Side-chain choices in a minibinder against bacterial single-stranded DNA-binding protein

The target was a bacterial single-stranded DNA-binding protein: MTIPTQLSLHGFIATAPELNLTDTGVARFHARAGIEQFRKETDGSFTKLDPVFVDLVMFNKTAERAYSRFKVGDQFVASGYVHGYETGSGEREQFVARRVGHDCARTRYAVDRSPSHQPDPPTDQMSVVNAPANAVGL

The starting design was a three-helix minibinder of 69 residues: SARRTANTLFELYATLDEILFGDDPDGTEEENRREARSMFLRHRQYFINRGNTEAAAELRRMYRRFMAQ

The two are predicted to dock like this:
Amino acid sequence: MTIPTQLSLHGFIATAPELNLTDTGVARFHARAGIEQFRKETDGSFTKLDPVFVDLVMFNKTAERAYSRFKVGDQFVASGYVHGYETGSGEREQFVARRVGHDCARTRYAVDRSPSHQPDPPTDQMSVVNAPANAVGL
Amino acid sequence: SARRTANTLFELYATLDEILFGDDPDGTEEENRREARSMFLRHRQYFINRGNTEAAAELRRMYRRFMAQ
Repeated sequence: MTIPTQLSLHGFIATAPELNLTDTGVARFHARAGIEQFRKETDGSFTKLDPVFVDLVMFNKTAERAYSRFKVGDQFVASGYVHGYETGSGEREQFVARRVGHDCARTRYAVDRSPSHQPDPPTDQMSVVNAPANAVGL
Repeated sequence: SARRTANTLFELYATLDEILFGDDPDGTEEENRREARSMFLRHRQYFINRGNTEAAAELRRMYRRFMAQ
């Protein structure tokens, strides 16, 4: 058995997020992200290096949610993949996030554990939910 | 251009991926698969309308791989 994993990236939002439509009308989030770097010295200490700046992108509903929830300076953790592409000035890379969240080690926040929205008033509907298979697949 | 087509195909890949595997609990699996099919059909037609049958075929292969999971 192998643990299913994805690449991860963590850092801070370095530019104001943008939300634009692609040529086919899909929402696309873009921001520059700063990724802190460290070098481990031979004596075991760490030296902080300048950040590496990368393109962070997301698509569709993920893009819209991120646009409403992230601002310059926010610390994030994301999982996803690196996509390489050609430009007129050579090859470039971007990190495409499938998941993104605020980094709880860097940001104090509270989690709202209530149902989404206020629950509907209780109804005495004995509608037995013969739910179609909501088989949660990856 | 070939570069523009490749970029568009990637953006469609990322969108299918988001619909099927990146979405949160706002949709059921059935709803997400229906949305993916609708998106595929619209964008296949987009490439056909532009005379790019090769891209339409690649999109179909991509879609079939996603739906086979």

The site lay mostly on the target's strands. From the binder's first helix, Phe10 rested on target Phe59, Tyr81, His83 and Val96, while Asp17 and Glu18 paired with target Arg98 and Arg65. The binder's second helix leaned on a target loop at Thr24. All structures and binding effects described here were computed, not measured. Each step mutated the incumbent, the best design so far, and was judged against it.

The first step changed binder Gln69 to Leu, and the predicted verdict on binding was neutral. Neither side chain held a steady target contact from this position at the end of the chain. A salt bridge appeared between binder Asp23 and target Arg99, but the incumbent stayed.

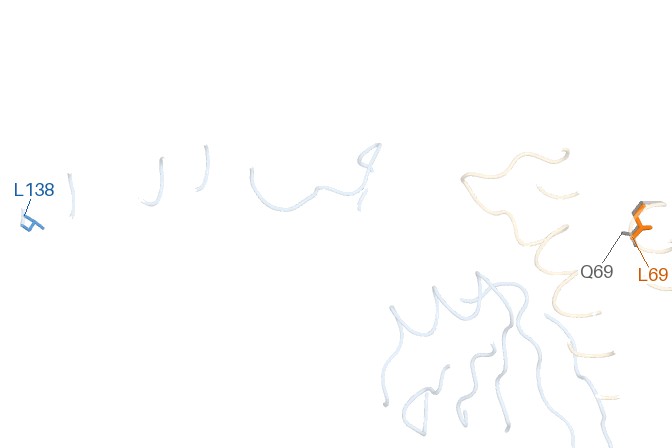
Gln69 to Leu near target Leu138, with the old side chain gray, the new one orange and the target's residues blue. These views use one predicted model apiece and draw its polar contacts as dashes; some don't hold up in repeat predictions, and the text doesn't count them.

The Asp23 to Gly variant seemed, in the model, to bind more strongly than the incumbent, and replaced it. In the loop after the binder's first helix, Asp had formed a salt bridge with target Arg65, which Gly only grazed. Elsewhere, binder Glu11 gained a salt bridge with target Arg28. Glycine's backbone freedom may have let the helix settle more comfortably, outweighing the lost charge pair.

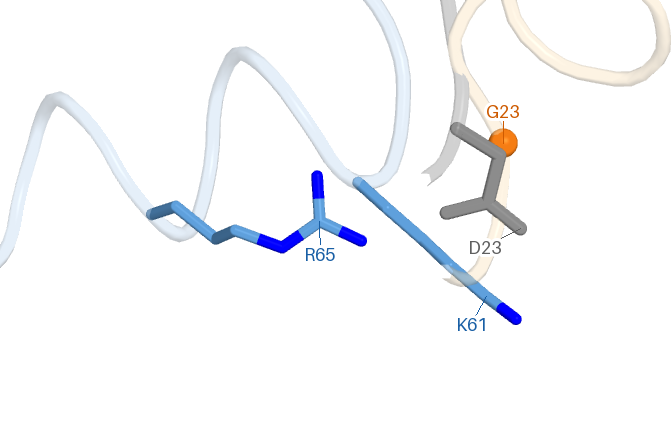
Asp23 to Gly, with target Lys61 and Arg65.

Our model estimated that Phe10 to Trp diminished binding, and Phe stayed. Trp kept contact with target Tyr81 and His83 and hydrogen-bonded to the latter, but gave up target Phe59 and Val96. The larger ring probably fitted this hydrophobic patch less well.

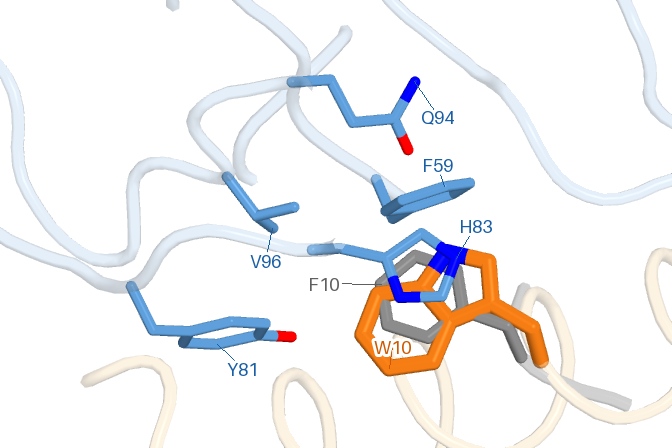
Phe10 to Trp, with target Phe59, Tyr81, His83, Gln94 and Val96.

The expected effect of Glu18 to Gln was that binding became neither stronger nor weaker, so Glu remained. Glu had hydrogen-bonded to target Asn60 and Thr62. Gln kept a bond to Thr62, lay against target Phe59 and Asn60, and bonded to the backbone of target Arg98. Binder Glu11 lost its salt bridge, and binder His43 a hydrogen bond to target Thr24. A neutral polar group of similar reach apparently could stand in for the acid.

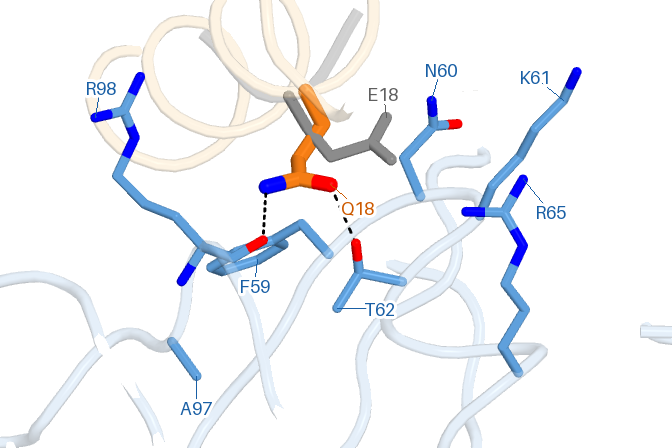
Glu18 to Gln, with target residues including Phe59, Asn60, Thr62 and Arg98.

For Phe21 to Val together with Gly22 to Gln, the computed verdict was unfavorable, and both were dropped. At the end of the first helix, the backbone of binder residue 21 lost its hydrogen bond to target Arg99. Gln22 rested on target Arg98, where Gly had only skimmed the nearby surface. The binder also shifted, and its Tyr46 left target Thr24. Either mutation could have been responsible.

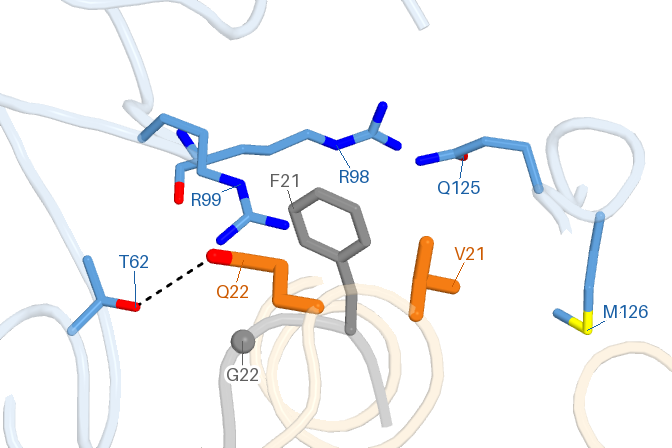
Phe21 to Val and Gly22 to Gln near target Thr62, Arg98 and Arg99, with the old binder laid onto the new pose.

The Ala14 to Met variant was predicted to bind far less strongly than the incumbent and was set aside. Midway along the first helix, Ala had touched only target Phe59, whereas Met also reached target Tyr81 and Val96. Binder Glu11 lost its salt bridge, and the second helix rearranged its contacts around target Thr24. Extra contacts need not mean a better fit, and the longer side chain plausibly crowded a place where the helix lay close to the target.

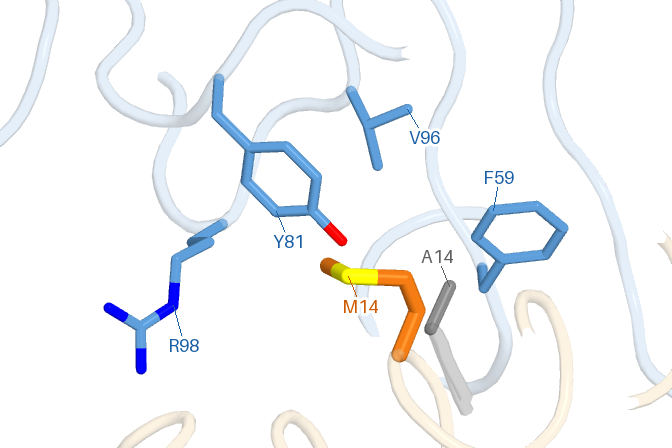
Ala14 to Met, with target Phe59, Tyr81, Val96 and Arg98.

Our model estimated that Asp17 to Asn weakened binding, so Asp was retained. The salt bridge from the first helix to target Arg98 became a hydrogen bond. Since Asp and Asn are nearly the same size, the missing charge was the likely cause.

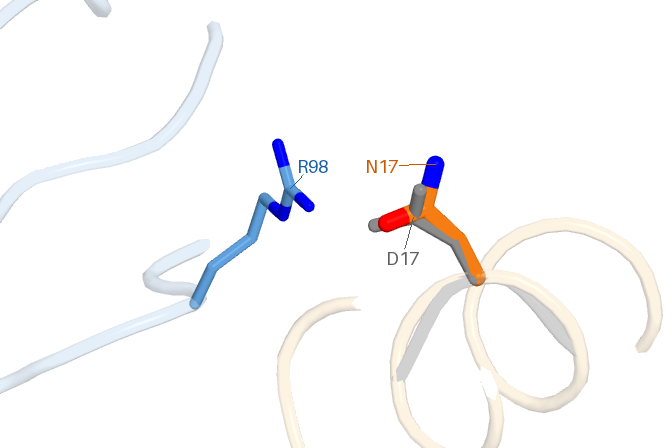
Asp17 to Asn beside target Arg98, with the old binder superimposed on the new pose.

The predicted effect of Asn49 to Asp with Phe66 to Leu was stronger binding, and this variant became the incumbent. Neither position, in the binder's second and third helices respectively, had a steady target contact before or after. Binder Leu12 gained contact with target Thr24, while binder His43 lost its hydrogen bonds to that residue and binder Glu11 its salt bridge. These contacts did not explain the gain, and neither mutation was tested alone.

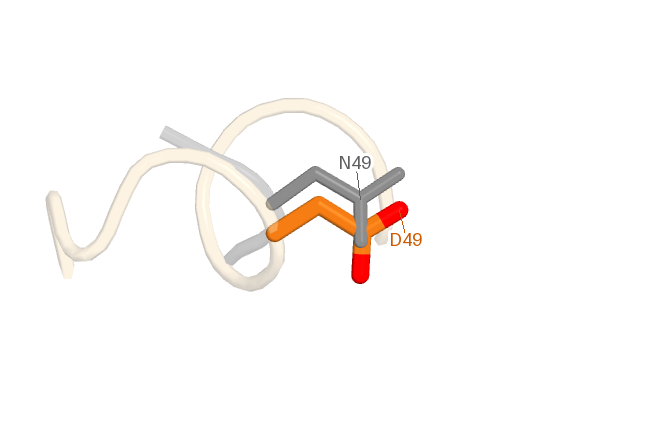
Asn49 to Asp, with the old binder laid onto the new pose and no target residue close enough to draw.

Looking at Phe10 to Val with Pro25 to Val, the modelled verdict was strongly unfavorable, and neither was kept. Val10 touched only target His83, abandoning Phe59, Tyr81 and Val96, although binder Arg3 and Asn7 gained contacts with target Glu86. Binder loop position 25 had no steady contact in either form. A side chain too short to cover the patch was the plausible cause, though the pairing left that unproven.

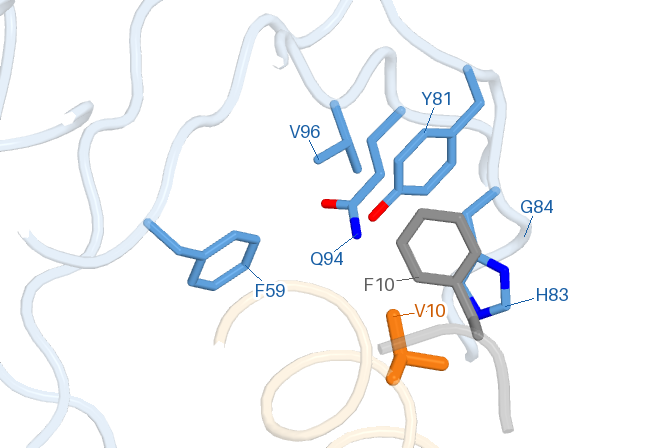
Phe10 to Val, with target residues including Phe59, Tyr81, His83 and Val96.

The Pro25 to Ile variant seemed, by prediction, to bind about as strongly as the incumbent, which stayed. Pro had made no lasting contact, and Ile merely brushed target Ser116. This loop position appeared to contribute little, which pointed further toward Val10 as the trouble in the preceding step.

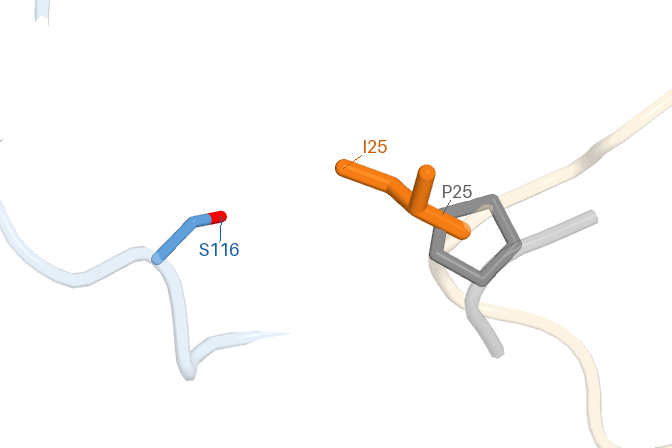
Pro25 to Ile, with target Ser116.

Our model estimated that Phe10 to Arg with Asp26 to Gln greatly diminished binding, and the pair was discarded. Arg10 left the hydrophobic patch, bonding to the backbone of target Gly84 and forming salt bridges with target Glu86 and Glu91. In the binder's loop, position 26 lost a faint contact with target His117. The new charge pairs probably could not repay the lost aromatic packing, though Gln26 may have shared the blame.

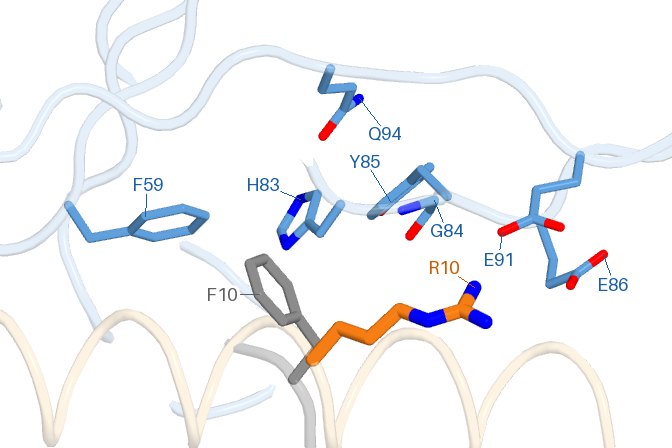
Phe10 to Arg, with target residues including Phe59, His83, Gly84, Glu86 and Glu91.

The expected effect of Glu18 to Ser was weaker binding, so Glu again remained. In this incumbent, Glu lay along target Asn60, Lys61 and Thr62 and paired with target Arg65. Ser hydrogen-bonded to target Thr62 and the backbone of target Phe59, but lost the packing and the salt bridge. Because Gln had been tolerated, reach seemed to matter more here than charge.

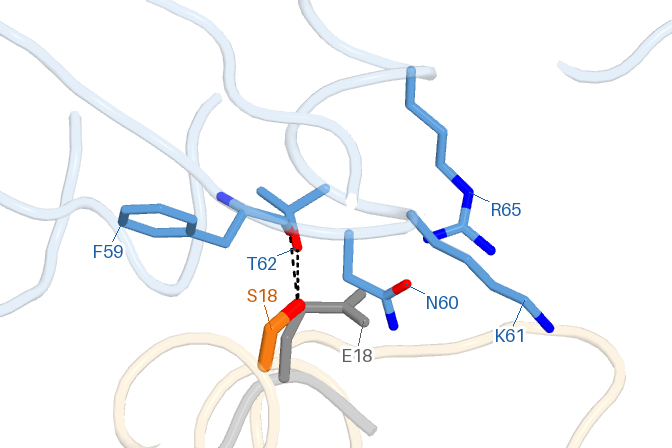
Glu18 to Ser, with target Phe59, Asn60, Lys61, Thr62 and Arg65.

For Ala14 to Arg with Met39 to Ala, the predicted verdict was heavily unfavorable, and the incumbent held. Arg14 extended beyond target Phe59 to Tyr81 and Val96, while binder Phe10 lost its contact with Tyr81. In the binder's second helix, Ala39 gave up Met's light touch on target Val26. Crowding at position 14 would fit the earlier Met result, but this step did not separate the mutations.

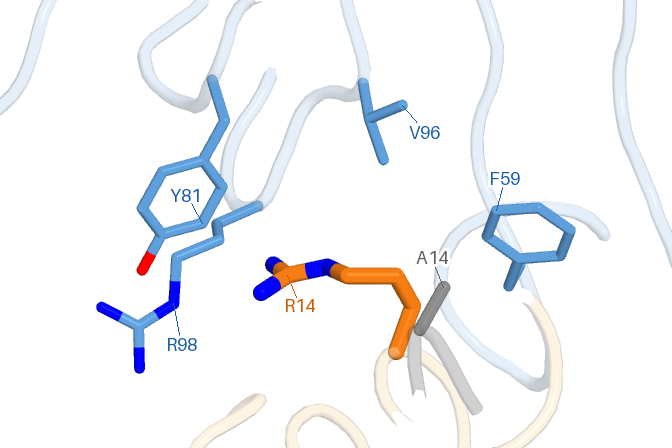
Ala14 to Arg, with target Phe59, Tyr81, Val96 and Arg98.

Asp17 to Asn was then tried on the current incumbent, and the variant was again predicted to bind less strongly and dropped. Asn touched and hydrogen-bonded to target Arg98 but could not form the salt bridge. Binder Arg3 also left target Thr87, and binder Gly22 lost its backbone bond to target Arg99. The same result in a different background strengthened the case for a negative charge here.

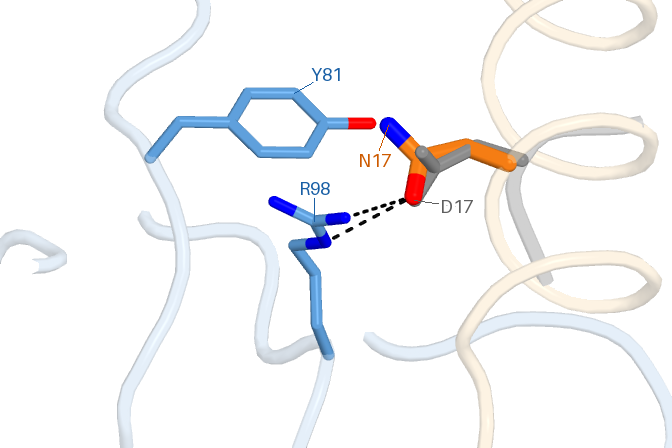
Asp17 to Asn, with target Tyr81 and Arg98.

Our model estimated that Leu59 to Ala boosted binding, and the mutation was carried forward. Neither residue, in the binder's third helix, made a steady target contact. In the second helix, however, Met39 settled on target Val26, and Arg42 lay against target Thr24 and bonded to its backbone. Binder Leu12, Glu18 and Phe21 lost contacts with target Thr24, Lys61 and Arg99, respectively. The smaller side chain may have acted indirectly, by changing how the helices sat together.

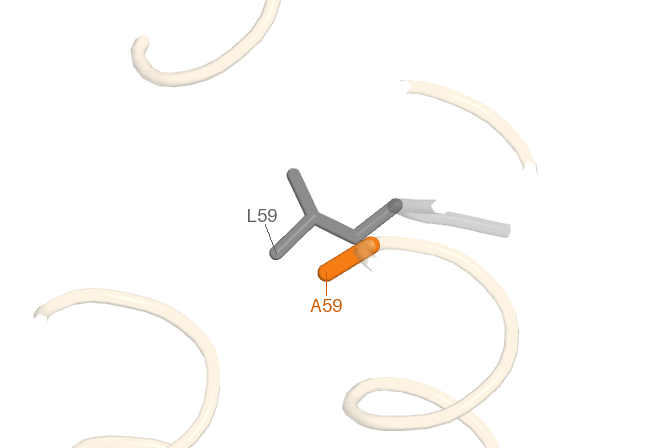
Leu59 to Ala, with no target residue near enough to draw.

The computed effect of Arg3 to Gln with Ala14 to Met was weaker binding, and neither was adopted. Near the start of the first helix, Gln3 traded target Glu86 and Thr87 for Tyr85, while Met14 spread from target Phe59 to Tyr81, Val96 and Arg98. The binder shifted and gained hydrogen bonds, but its Phe10 left target Phe59. This again suggested crowding at position 14, although the share of Gln3 was unknown.

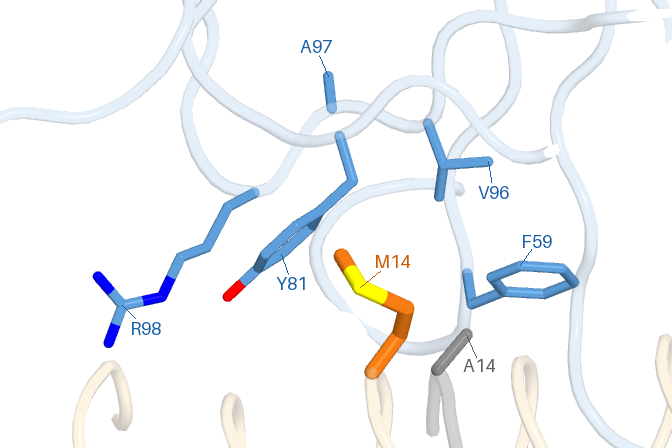
Ala14 to Met, with target Phe59, Tyr81, Val96, Ala97 and Arg98.

The best design overall carried Asp23 to Gly, Asn49 to Asp, Leu59 to Ala and Phe66 to Leu. It ranked far above the start in predicted binding, and its interface was modelled with confidence.

Its sequence was: SARRTANTLFELYATLDEILFGGDPDGTEEENRREARSMFLRHRQYFIDRGNTEAAAEARRMYRRLMAQ

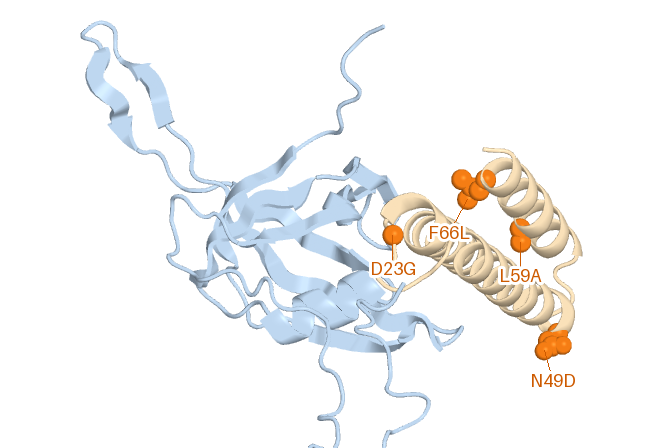
The whole final complex, with the target pale blue, the binder pale orange and side chains that differ from the start as orange spheres.

Against this target, the predictions favored a binder whose first helix carried the interface. They preferred Phe at position 10, covering target Phe59, Tyr81, His83 and Val96, and a small Ala at position 14 against target Phe59. Position 17 called for an acid facing target Arg98, and position 18 for a long polar side chain, Glu or Gln, reaching target Asn60 and Thr62. In the best design, the backbone of binder Gly22 also bonded to target Arg99, binder Asp24 and Glu35 paired with target Lys61, and the second helix covered target Asp23, Thr24 and Val26.

The predictions disfavored variants with Trp, Val or Arg at binder position 10, bulk at 14, Asn at 17, Ser at 18, or Val21 together with Gln22, even when new contacts formed. They favored keeping the central contacts intact while adjusting the binder around them, with Gly at loop position 23, Ala at 59, and Asp49 and Leu66 as a pair.